Nanobody design against a DUF4265 domain-containing protein

The target was the DUF4265 domain-containing protein from Dyadobacter psychrotolerans.

Target sequence: MNMKDYNVKILFQFHSDIFDEEMVETLWATIVDKSKGLYKLDNIPFYAPLVASDDVVFAEFDQQQQMLTYRKTVEFSGNSTIQVVLMDKSTDINSIRNKFEDLGCVSEKVNDGYFSMEIPALIDYKLIKQNLDELEQNEIIGYAEPCLADQHRTI

Starting nanobody, numbered sequentially along the chain: QVQLQESGGGLVQAGGSLRLSCAASAAVSSFFAVGWYRQAPGKERAAAAAALVGGGTYAADSVKGRFTISRDNAKNTVYLQMNSLKPEDTAVYYCAAVRLGSRPTIYWGQGTQVTVSS

Predicted complex (target, then binder):
Amino acid sequence: MNMKDYNVKILFQFHSDIFDEEMVETLWATIVDKSKGLYKLDNIPFYAPLVASDDVVFAEFDQQQQMLTYRKTVEFSGNSTIQVVLMDKSTDINSIRNKFEDLGCVSEKVNDGYFSMEIPALIDYKLIKQNLDELEQNEIIGYAEPCLADQHRTI
Amino acid sequence: QVQLQESGGGLVQAGGSLRLSCAASAAVSSFFAVGWYRQAPGKERAAAAAALVGGGTYAADSVKGRFTISRDNAKNTVYLQMNSLKPEDTAVYYCAAVRLGSRPTIYWGQGTQVTVSS
């Protein structure tokens, strides 16, 4: 049974260090406890930093934004978020996504040049990072780590 | 090395329009973001508008509704359409591009002067 009534959009307002300006992104979430304002993120962020899929967040309606708005992360899922830009346009972006899916990751494609990727908590990031670094060294991709879980920061 | 070359600046009367161009020596689609900063006399450089790799755009509150950013990936060029110009829009406008990587890099153009007279 489809439970779409439990899916909400949450506005994330965040500071972009690149532009030194406030930016926004909306993410889908499922309701964990509406009376306590708790929601579980249900997609991979494309831009918002320091949050990952399956995090439980506190959000409340913001009168200025007129939307349910992120306030803080209450429980970290242990997942990490990676941003990937395709540099070599002769490469099929889906072949890159499939490589990491075979290694246990999940991704959401924005277009034929950009995707965000979830590194699940139980996946060894060392192997993932080695593959990312190889692709970057060969100028196939550029990537960033806007959210690394603590267990993914180990050497 | 990425080079960015701005053009289209100049003198315009208040209420007028200008279109700035930024030609990049690398594919615009390979940048995480490409956009425009401006530096007014006596002020710090601040972001005006940007195009994100995912297709979204950003504009500062002071220019929202008046400035529109667009890009032509085939020409590796980013445009800033500036309408309803005001004297406070007078500034040097800089193209900037952000490349993701293990060491993120911001490339800057040399700037083009926009002067809005009353």
């Amino acid at each position: 049974m489809n439970m779409k009534d439990y899916n909400v959009k949450i506005l994330f307002q965040f500071h972009s260090d690149i532009f030194d300006e406030e930016m926004v992104e909306t993410l889908w979430a499922t309701i964990v406890d509406k009376s306590k304002g708790l929601y579980k993120l249900d997609n991979i962020p494309f831009y918002a930093p320091l949050v990952a899929s399956d995090d439980v967040v506190f959000a409340e309606f913001d009168q200025q934004q007129q939307m349910l708005t992120y306030r803080k992360t209450v429980e970290f899922s242990g997942n990490s978020t990676i941003q990937v830009v395709l540099m070599d346009k002769s490469t099929d972006i889906n072949s890159i996504r499939n490589k990491f899916e075979d290694l246990g990751c999940v991704s959401e494609k924005v277009n034929d040049g950009y995707f965000s990727m979830e590194i699940p908590a139980l996946i060894d990031y060392k192997l993932i990072k080695q593959n990312l670094d190889e692709l970057e060294q060969n100028e196939i991709i550029g990537y960033a780590e806007p959210c690394l879980a603590d267990q993914h920061r180990t050497i | 090395q990425v080079q960015l070359q701005e053009s289209g600046g100049g003198l315009v009367q208040a209420g007028g329009s200008l279109r700035l161009s930024c030609a990049a020596s690398a594919a615009v689609s390979s940048f995480f973001a490409v956009g425009w900063y401006r530096q007014a006399p006596g002020k710090e450089r601040a972001a005006a508008a940007a195009a994100l790799v995912g297709g979204g755009t950003y504009a500062a509150d002071s220019v929202k509704g008046r400035f529109t950013i667009s890009r032509d990936n085939a020409k590796n060029t980013v445009y800033l359409q500036m309408n309803s110009l005001k004297p406070e829009d007078t500034a040097v406008y800089y193209c900037a591009a952000v490349r993701l990587g293990s060491r993120p890099t911001i490339y800057w153009g040399q700037g083009t002067q926009v002067t809005v007279s009353s």

All structures and binding effects described here came from computation rather than measurement.

The first step combined Ala50Leu, Leu52Phe and Gly55Lys in the nanobody's CDR2. Ala50 had rested against target Phe19, Leu52 against Phe19 and Tyr47, and Gly55 had only grazed Tyr47 and Asn111. The variant was predicted to weaken binding greatly. No reliable pose emerged. The added bulk may have crowded Phe19, although no single replacement could be blamed.

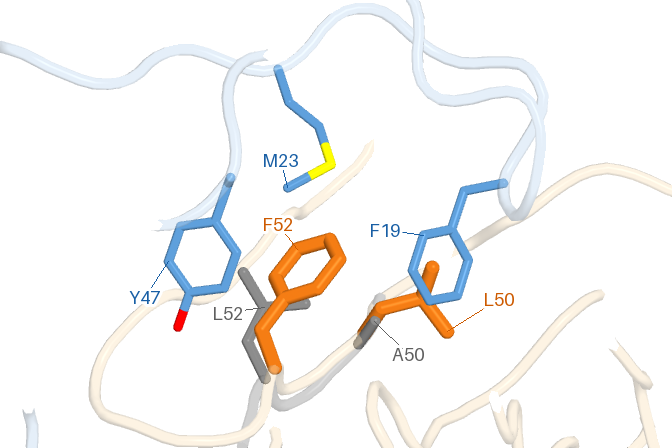
Leu52Phe and Ala50Leu are laid onto the earlier pose near target Phe19, Met23 and Tyr47, with old side chains gray, new ones orange and target residues blue. These views use one predicted model apiece and draw its polar contacts as dashes; a bond that most other predictions lack is treated as absent in the text.

Val53Pro replaced a CDR2 residue that lay against target Val85 and Tyr114 and hydrogen-bonded through its backbone to Asn111. It scored far below the parent sequence, still the starting nanobody. The complex could not be modelled with confidence. Proline restricts the backbone and lacks an amide hydrogen, which probably suited this loop badly.

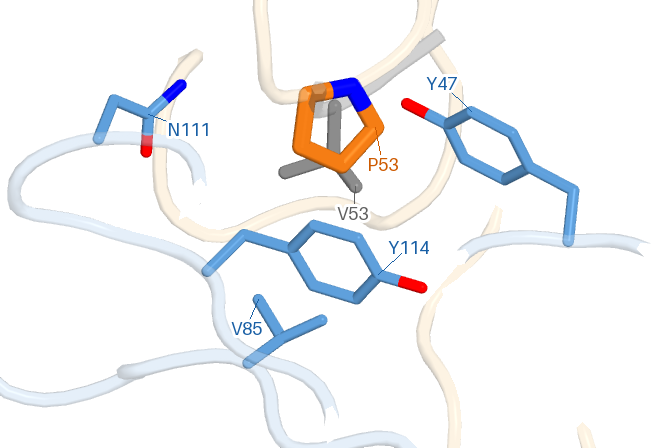
Val53Pro is shown with target Tyr47, Val85, Asn111 and Tyr114.

In CDR1, Ser30Tyr enlarged a residue that had touched target Met87. This replacement was predicted to strengthen binding and entered the parent sequence. The tyrosine spread across target Met87, Asp88 and Lys89 and hydrogen-bonded to the Lys89 backbone. Its reach along this loop apparently outweighed the loss of a hydrogen bond between nanobody Tyr58 and target Glu21.

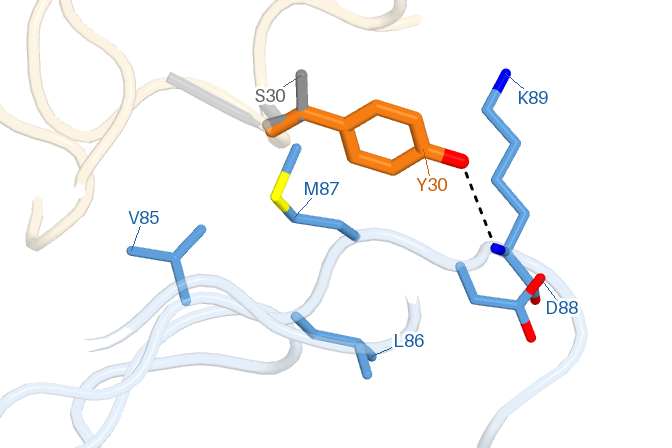
Ser30Tyr is shown beside target Met87, Asp88 and Lys89.

Phe32Tyr added a hydroxyl to a CDR1 ring that sat against target Ile18, Tyr47 and Tyr114. Predicted binding was essentially unchanged, and the parent sequence kept phenylalanine. The tyrosine met the same residues, and its hydroxyl seemed to contribute nothing.

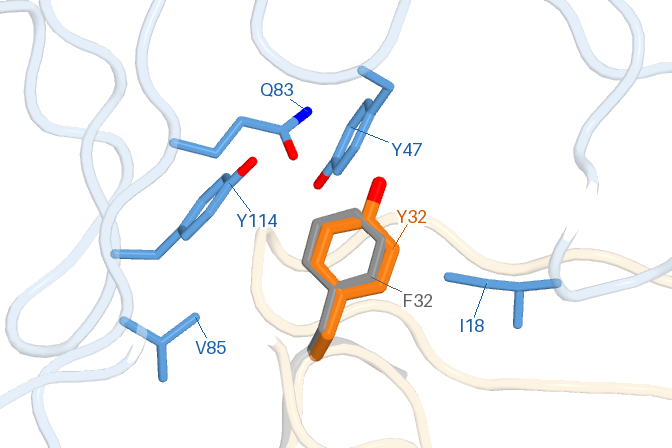
Phe32Tyr is shown among target Ile18, Tyr47 and Tyr114.

The next step, Gly56Leu, gave a side chain to a CDR2 position with no consistent target contact. It scored level with the parent sequence and was not kept. Leucine reached target Met23 and Tyr47, but the cost of losing glycine's flexibility may have offset that packing.

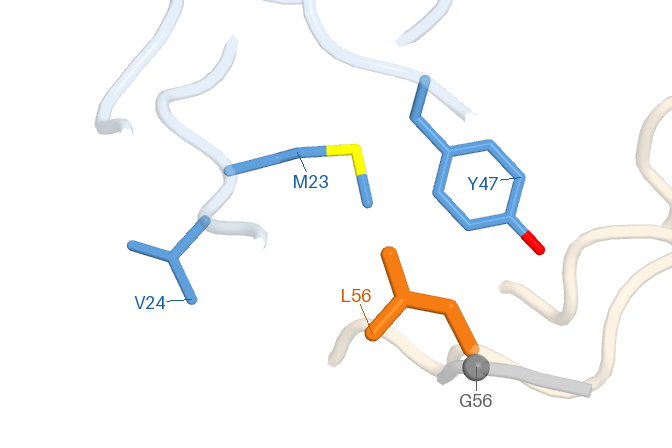
Gly56Leu is shown near target Met23, Val24 and Tyr47.

Gly54Pro altered a CDR2 residue whose backbone hydrogen-bonded to target Tyr47. The result was a much poorer predicted binder, for which no dependable pose was found. Glycine can adopt backbone angles that proline cannot, so the loop may have lost the shape needed to meet Tyr47.

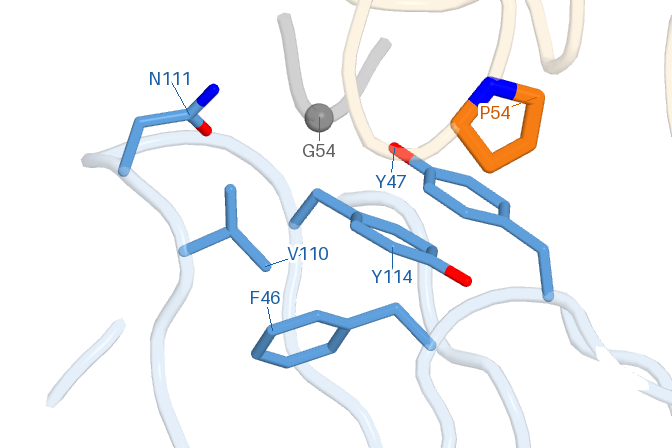
Gly54Pro is laid onto the earlier pose near target Phe46, Tyr47 and Asn111.

Tyr58Phe in CDR2 was paired with Val98Ile in CDR3. In the current parent sequence, Tyr58 touched target Met23 and hydrogen-bonded to the Val24 backbone, while Val98 touched Ile18. Together the replacements were predicted to boost binding, and both were carried forward. Phe58 settled against target Phe19 and Glu21, and Ile98 reached Phe19 as well as Ile18. Fuller nonpolar enclosure of Phe19 was a plausible cause, though neither replacement was tested alone.

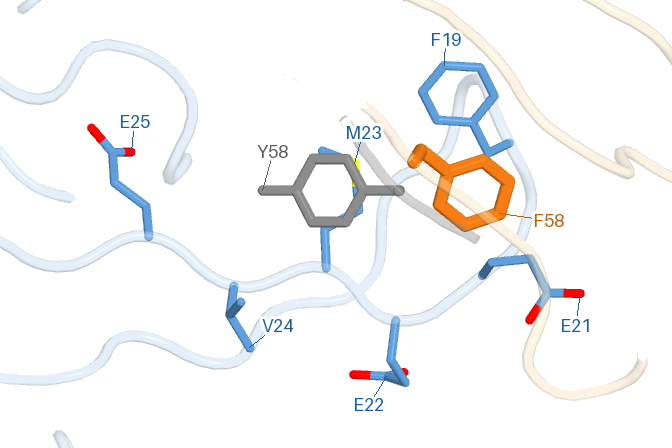
Tyr58Phe is shown with target Phe19, Glu21, Met23 and Val24.

Phe32Tyr was then tried in the updated parent sequence, where the CDR1 phenylalanine still met target Ile18, Tyr47 and Tyr114. This time it was predicted to diminish binding and was set aside. The tyrosine kept Ile18 and Tyr47 but lost Tyr114. Across both attempts, the hydroxyl appeared to offer no benefit, and whether it was tolerated seemed to depend on the surrounding interface.

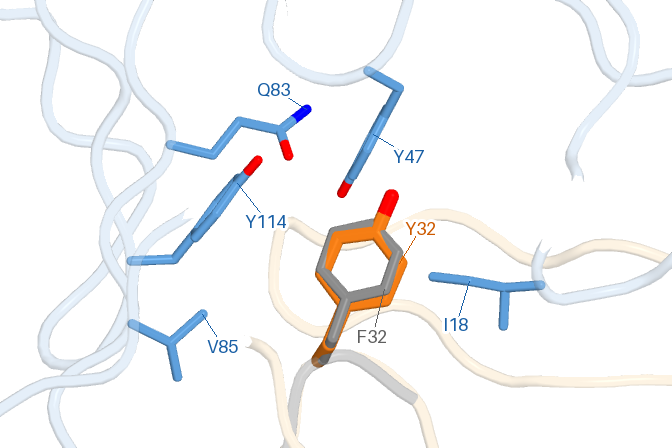
Phe32Tyr is shown with target Ile18, Tyr47, Val85 and Tyr114.

Another step joined Tyr30Phe in CDR1 with Leu52Val in CDR2. Tyr30 had covered target Met87, Asp88 and Lys89 and hydrogen-bonded to the Lys89 backbone, and Leu52 had touched Phe19 and Tyr47. The pair scored far below the parent sequence. Both new side chains kept their packing partners, but the hydrogen bond disappeared and nanobody Val53 slipped off target Val85. The missing hydroxyl, a looser fit from the shorter valine, or both could have been responsible.

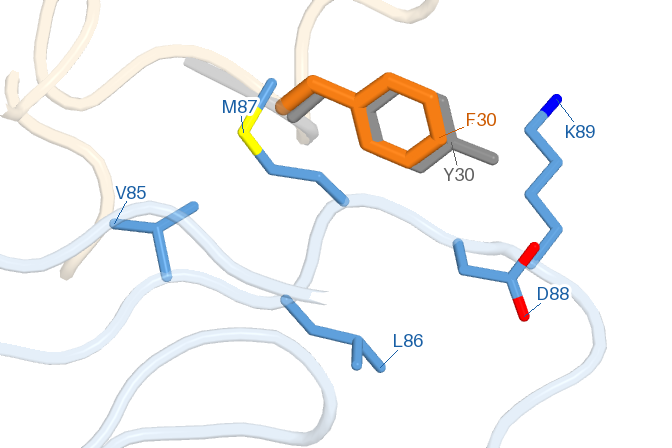
Tyr30Phe is shown beside target Met87, Asp88 and Lys89.

Val53Ile lengthened the CDR2 side chain that lay on target Val85 and Tyr114, at a position with a backbone hydrogen bond to Asn111. It was predicted to weaken binding, so valine stayed. Isoleucine preserved those interactions, while nanobody Tyr30 lost touch with target Asp88. The extra bulk may have nudged the nanobody, but the local contacts did not explain the decline.

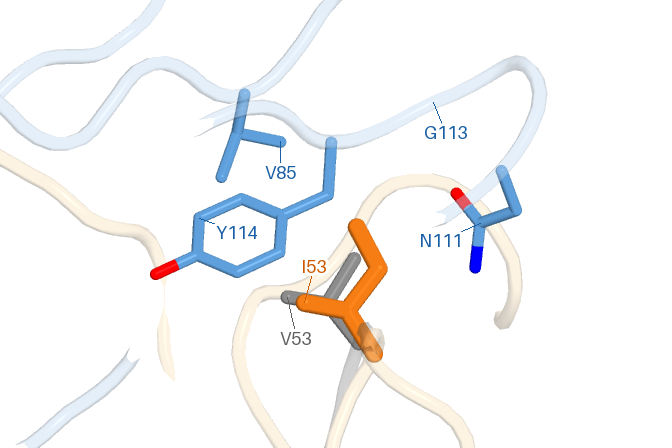
Val53Ile is shown with target Val85, Asn111 and Tyr114.

Val53Ala in CDR2 came together with Leu100Met and Pro104Trp in CDR3. Val53 had the contacts just described, Leu100 lay across target Gln83, Val85, Gly142, Tyr143 and Ala144, and Pro104 had no lasting contact. The combination was a better predicted binder and became the parent sequence. Met100 covered the same strand surface as leucine, and Trp104 reached target Ile18 and Ala144. Ala53 kept Tyr114 but gave up Val85 and Asn111. Backbone hydrogen bonds to target Tyr47 now came from nanobody Ala53 and Gly56 instead of Gly54, and Phe58 gained target Met23. The tryptophan's nonpolar coverage and the resettled CDR2 could each have helped, but their effects were not separated.

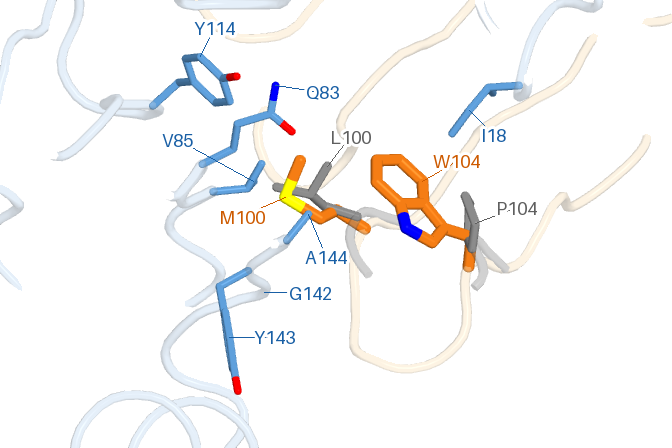
Leu100Met and Pro104Trp are shown with target Ile18, Gln83, Val85, Tyr143 and Ala144.

Ala53Met put a long side chain where the CDR2 alanine touched target Tyr114 and hydrogen-bonded through its backbone to Tyr47. This was predicted to diminish binding sharply. Methionine restored the contact with target Val85 and the backbone bond to Asn111, but the Tyr47 bonds from positions 53 and 56 vanished, and nanobody Phe58 left target Met23. Together with the isoleucine result, this suggested that bulk here kept CDR2 from seating well.

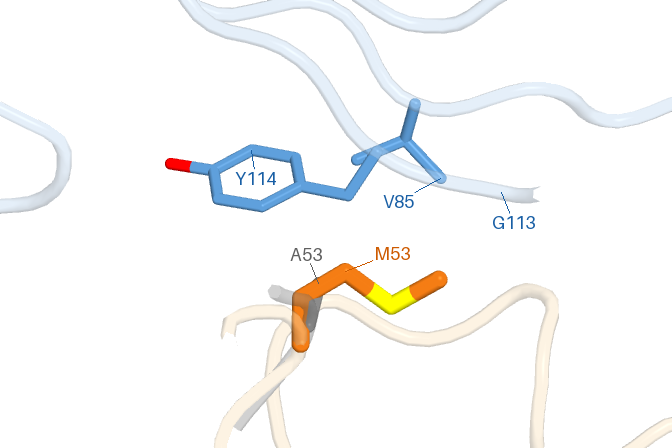
Ala53Met is shown near target Val85, Gly113 and Tyr114.

In CDR3, Gly101Ile replaced a residue that only brushed target Glu136 and Tyr143. The variant scored far below the parent sequence and yielded no trustworthy pose. The loop may have needed glycine's flexibility or had no room for a branched side chain.

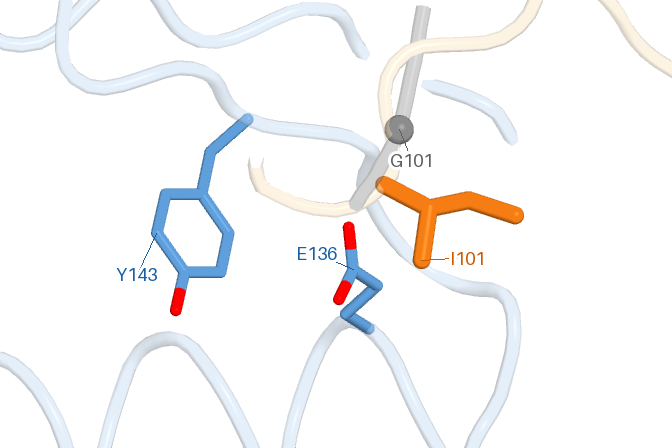
Gly101Ile is shown near target Glu136 and Tyr143.

Ala27Trp in CDR1 was combined with Arg99Val and Met100Leu in CDR3. Ala27 had scarcely reached target Lys89, Arg99 had leaned on Met87, and Met100 had spanned Gln83, Val85 and Gly142 through Ala144. These replacements made a much poorer predicted binder. Trp27 remained marginal and Val99 still met Met87, but Leu100 missed Ala144. Nanobody Tyr30 also lost target Met87, Asp88 and its hydrogen bond to Lys89. That disruption was a likely contributor, though it could not be traced to one replacement.

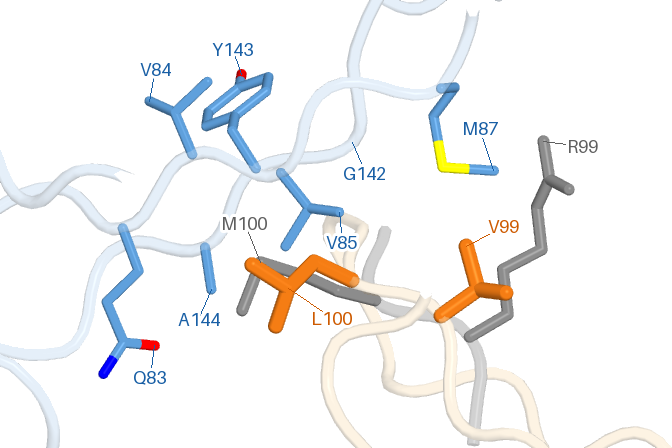
Met100Leu and Arg99Val are shown with target Gln83, Val85, Met87, Tyr143 and Ala144.

Phe58Leu removed the CDR2 ring that lay on target Phe19, Glu21 and Met23. It was predicted to weaken binding substantially. Leucine kept Phe19 and Met23 but lost Glu21. The backbone bond from nanobody Ala53 switched from target Tyr47 to Asn111, and Gly54 bonded to Tyr47 again. A broad aromatic ring probably filled this surface and steadied the loop better than leucine could.

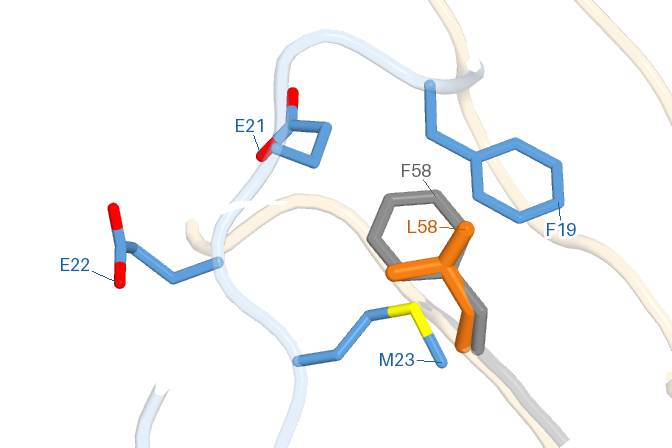
Phe58Leu is shown with target Phe19, Glu21 and Met23.

The best design carried Ser30Tyr, Val53Ala, Tyr58Phe, Val98Ile, Leu100Met and Pro104Trp. It was a far better predicted binder than the starting nanobody, and its interface was modelled with confidence.

Final sequence: QVQLQESGGGLVQAGGSLRLSCAASAAVSYFFAVGWYRQAPGKERAAAAAALAGGGTFAADSVKGRFTISRDNAKNTVYLQMNSLKPEDTAVYYCAAIRMGSRWTIYWGQGTQVTVSS

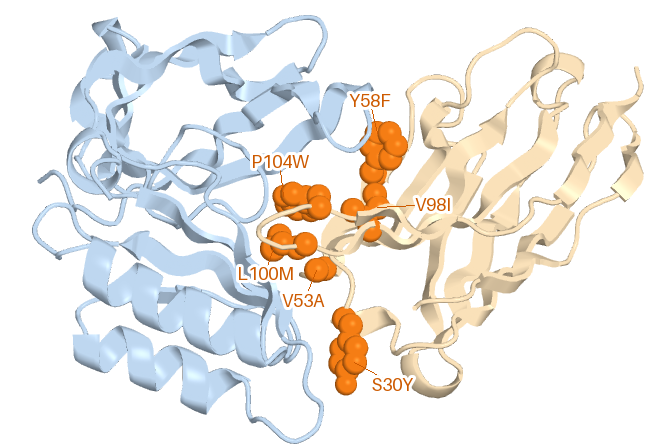
The whole final complex is shown with the target pale blue, the nanobody pale orange and side chains that differ from the start as orange spheres.

Overall, the predictions favored close nonpolar packing around target Ile18 and Phe19. Nanobody Ala33, Ala47, Ala50, Leu52, Phe58 and Ile98 surrounded Phe19, while Ile98 and Trp104 covered Ile18 and framework Tyr37 hydrogen-bonded to its backbone. The preferred aromatic residues were tyrosine at nanobody position 30, along target Met87 to Lys89, and phenylalanine at positions 32 and 58. Position 53 suited a small side chain, with the CDR2 backbone bonding to target Tyr47. In CDR3, Arg99 lay on target Met87, the long nonpolar Met100 covered the strands around Val85 and Tyr143, and the Ser102 backbone bonded to Glu136.

The predictions argued against proline at nanobody positions 53 and 54, anything larger than valine at 53, tyrosine at 32, leucine at 58 and isoleucine in place of Gly101. Changes at positions 27, 50, 52, 55 and 99 fared badly only in combinations, so their individual effects remained unresolved.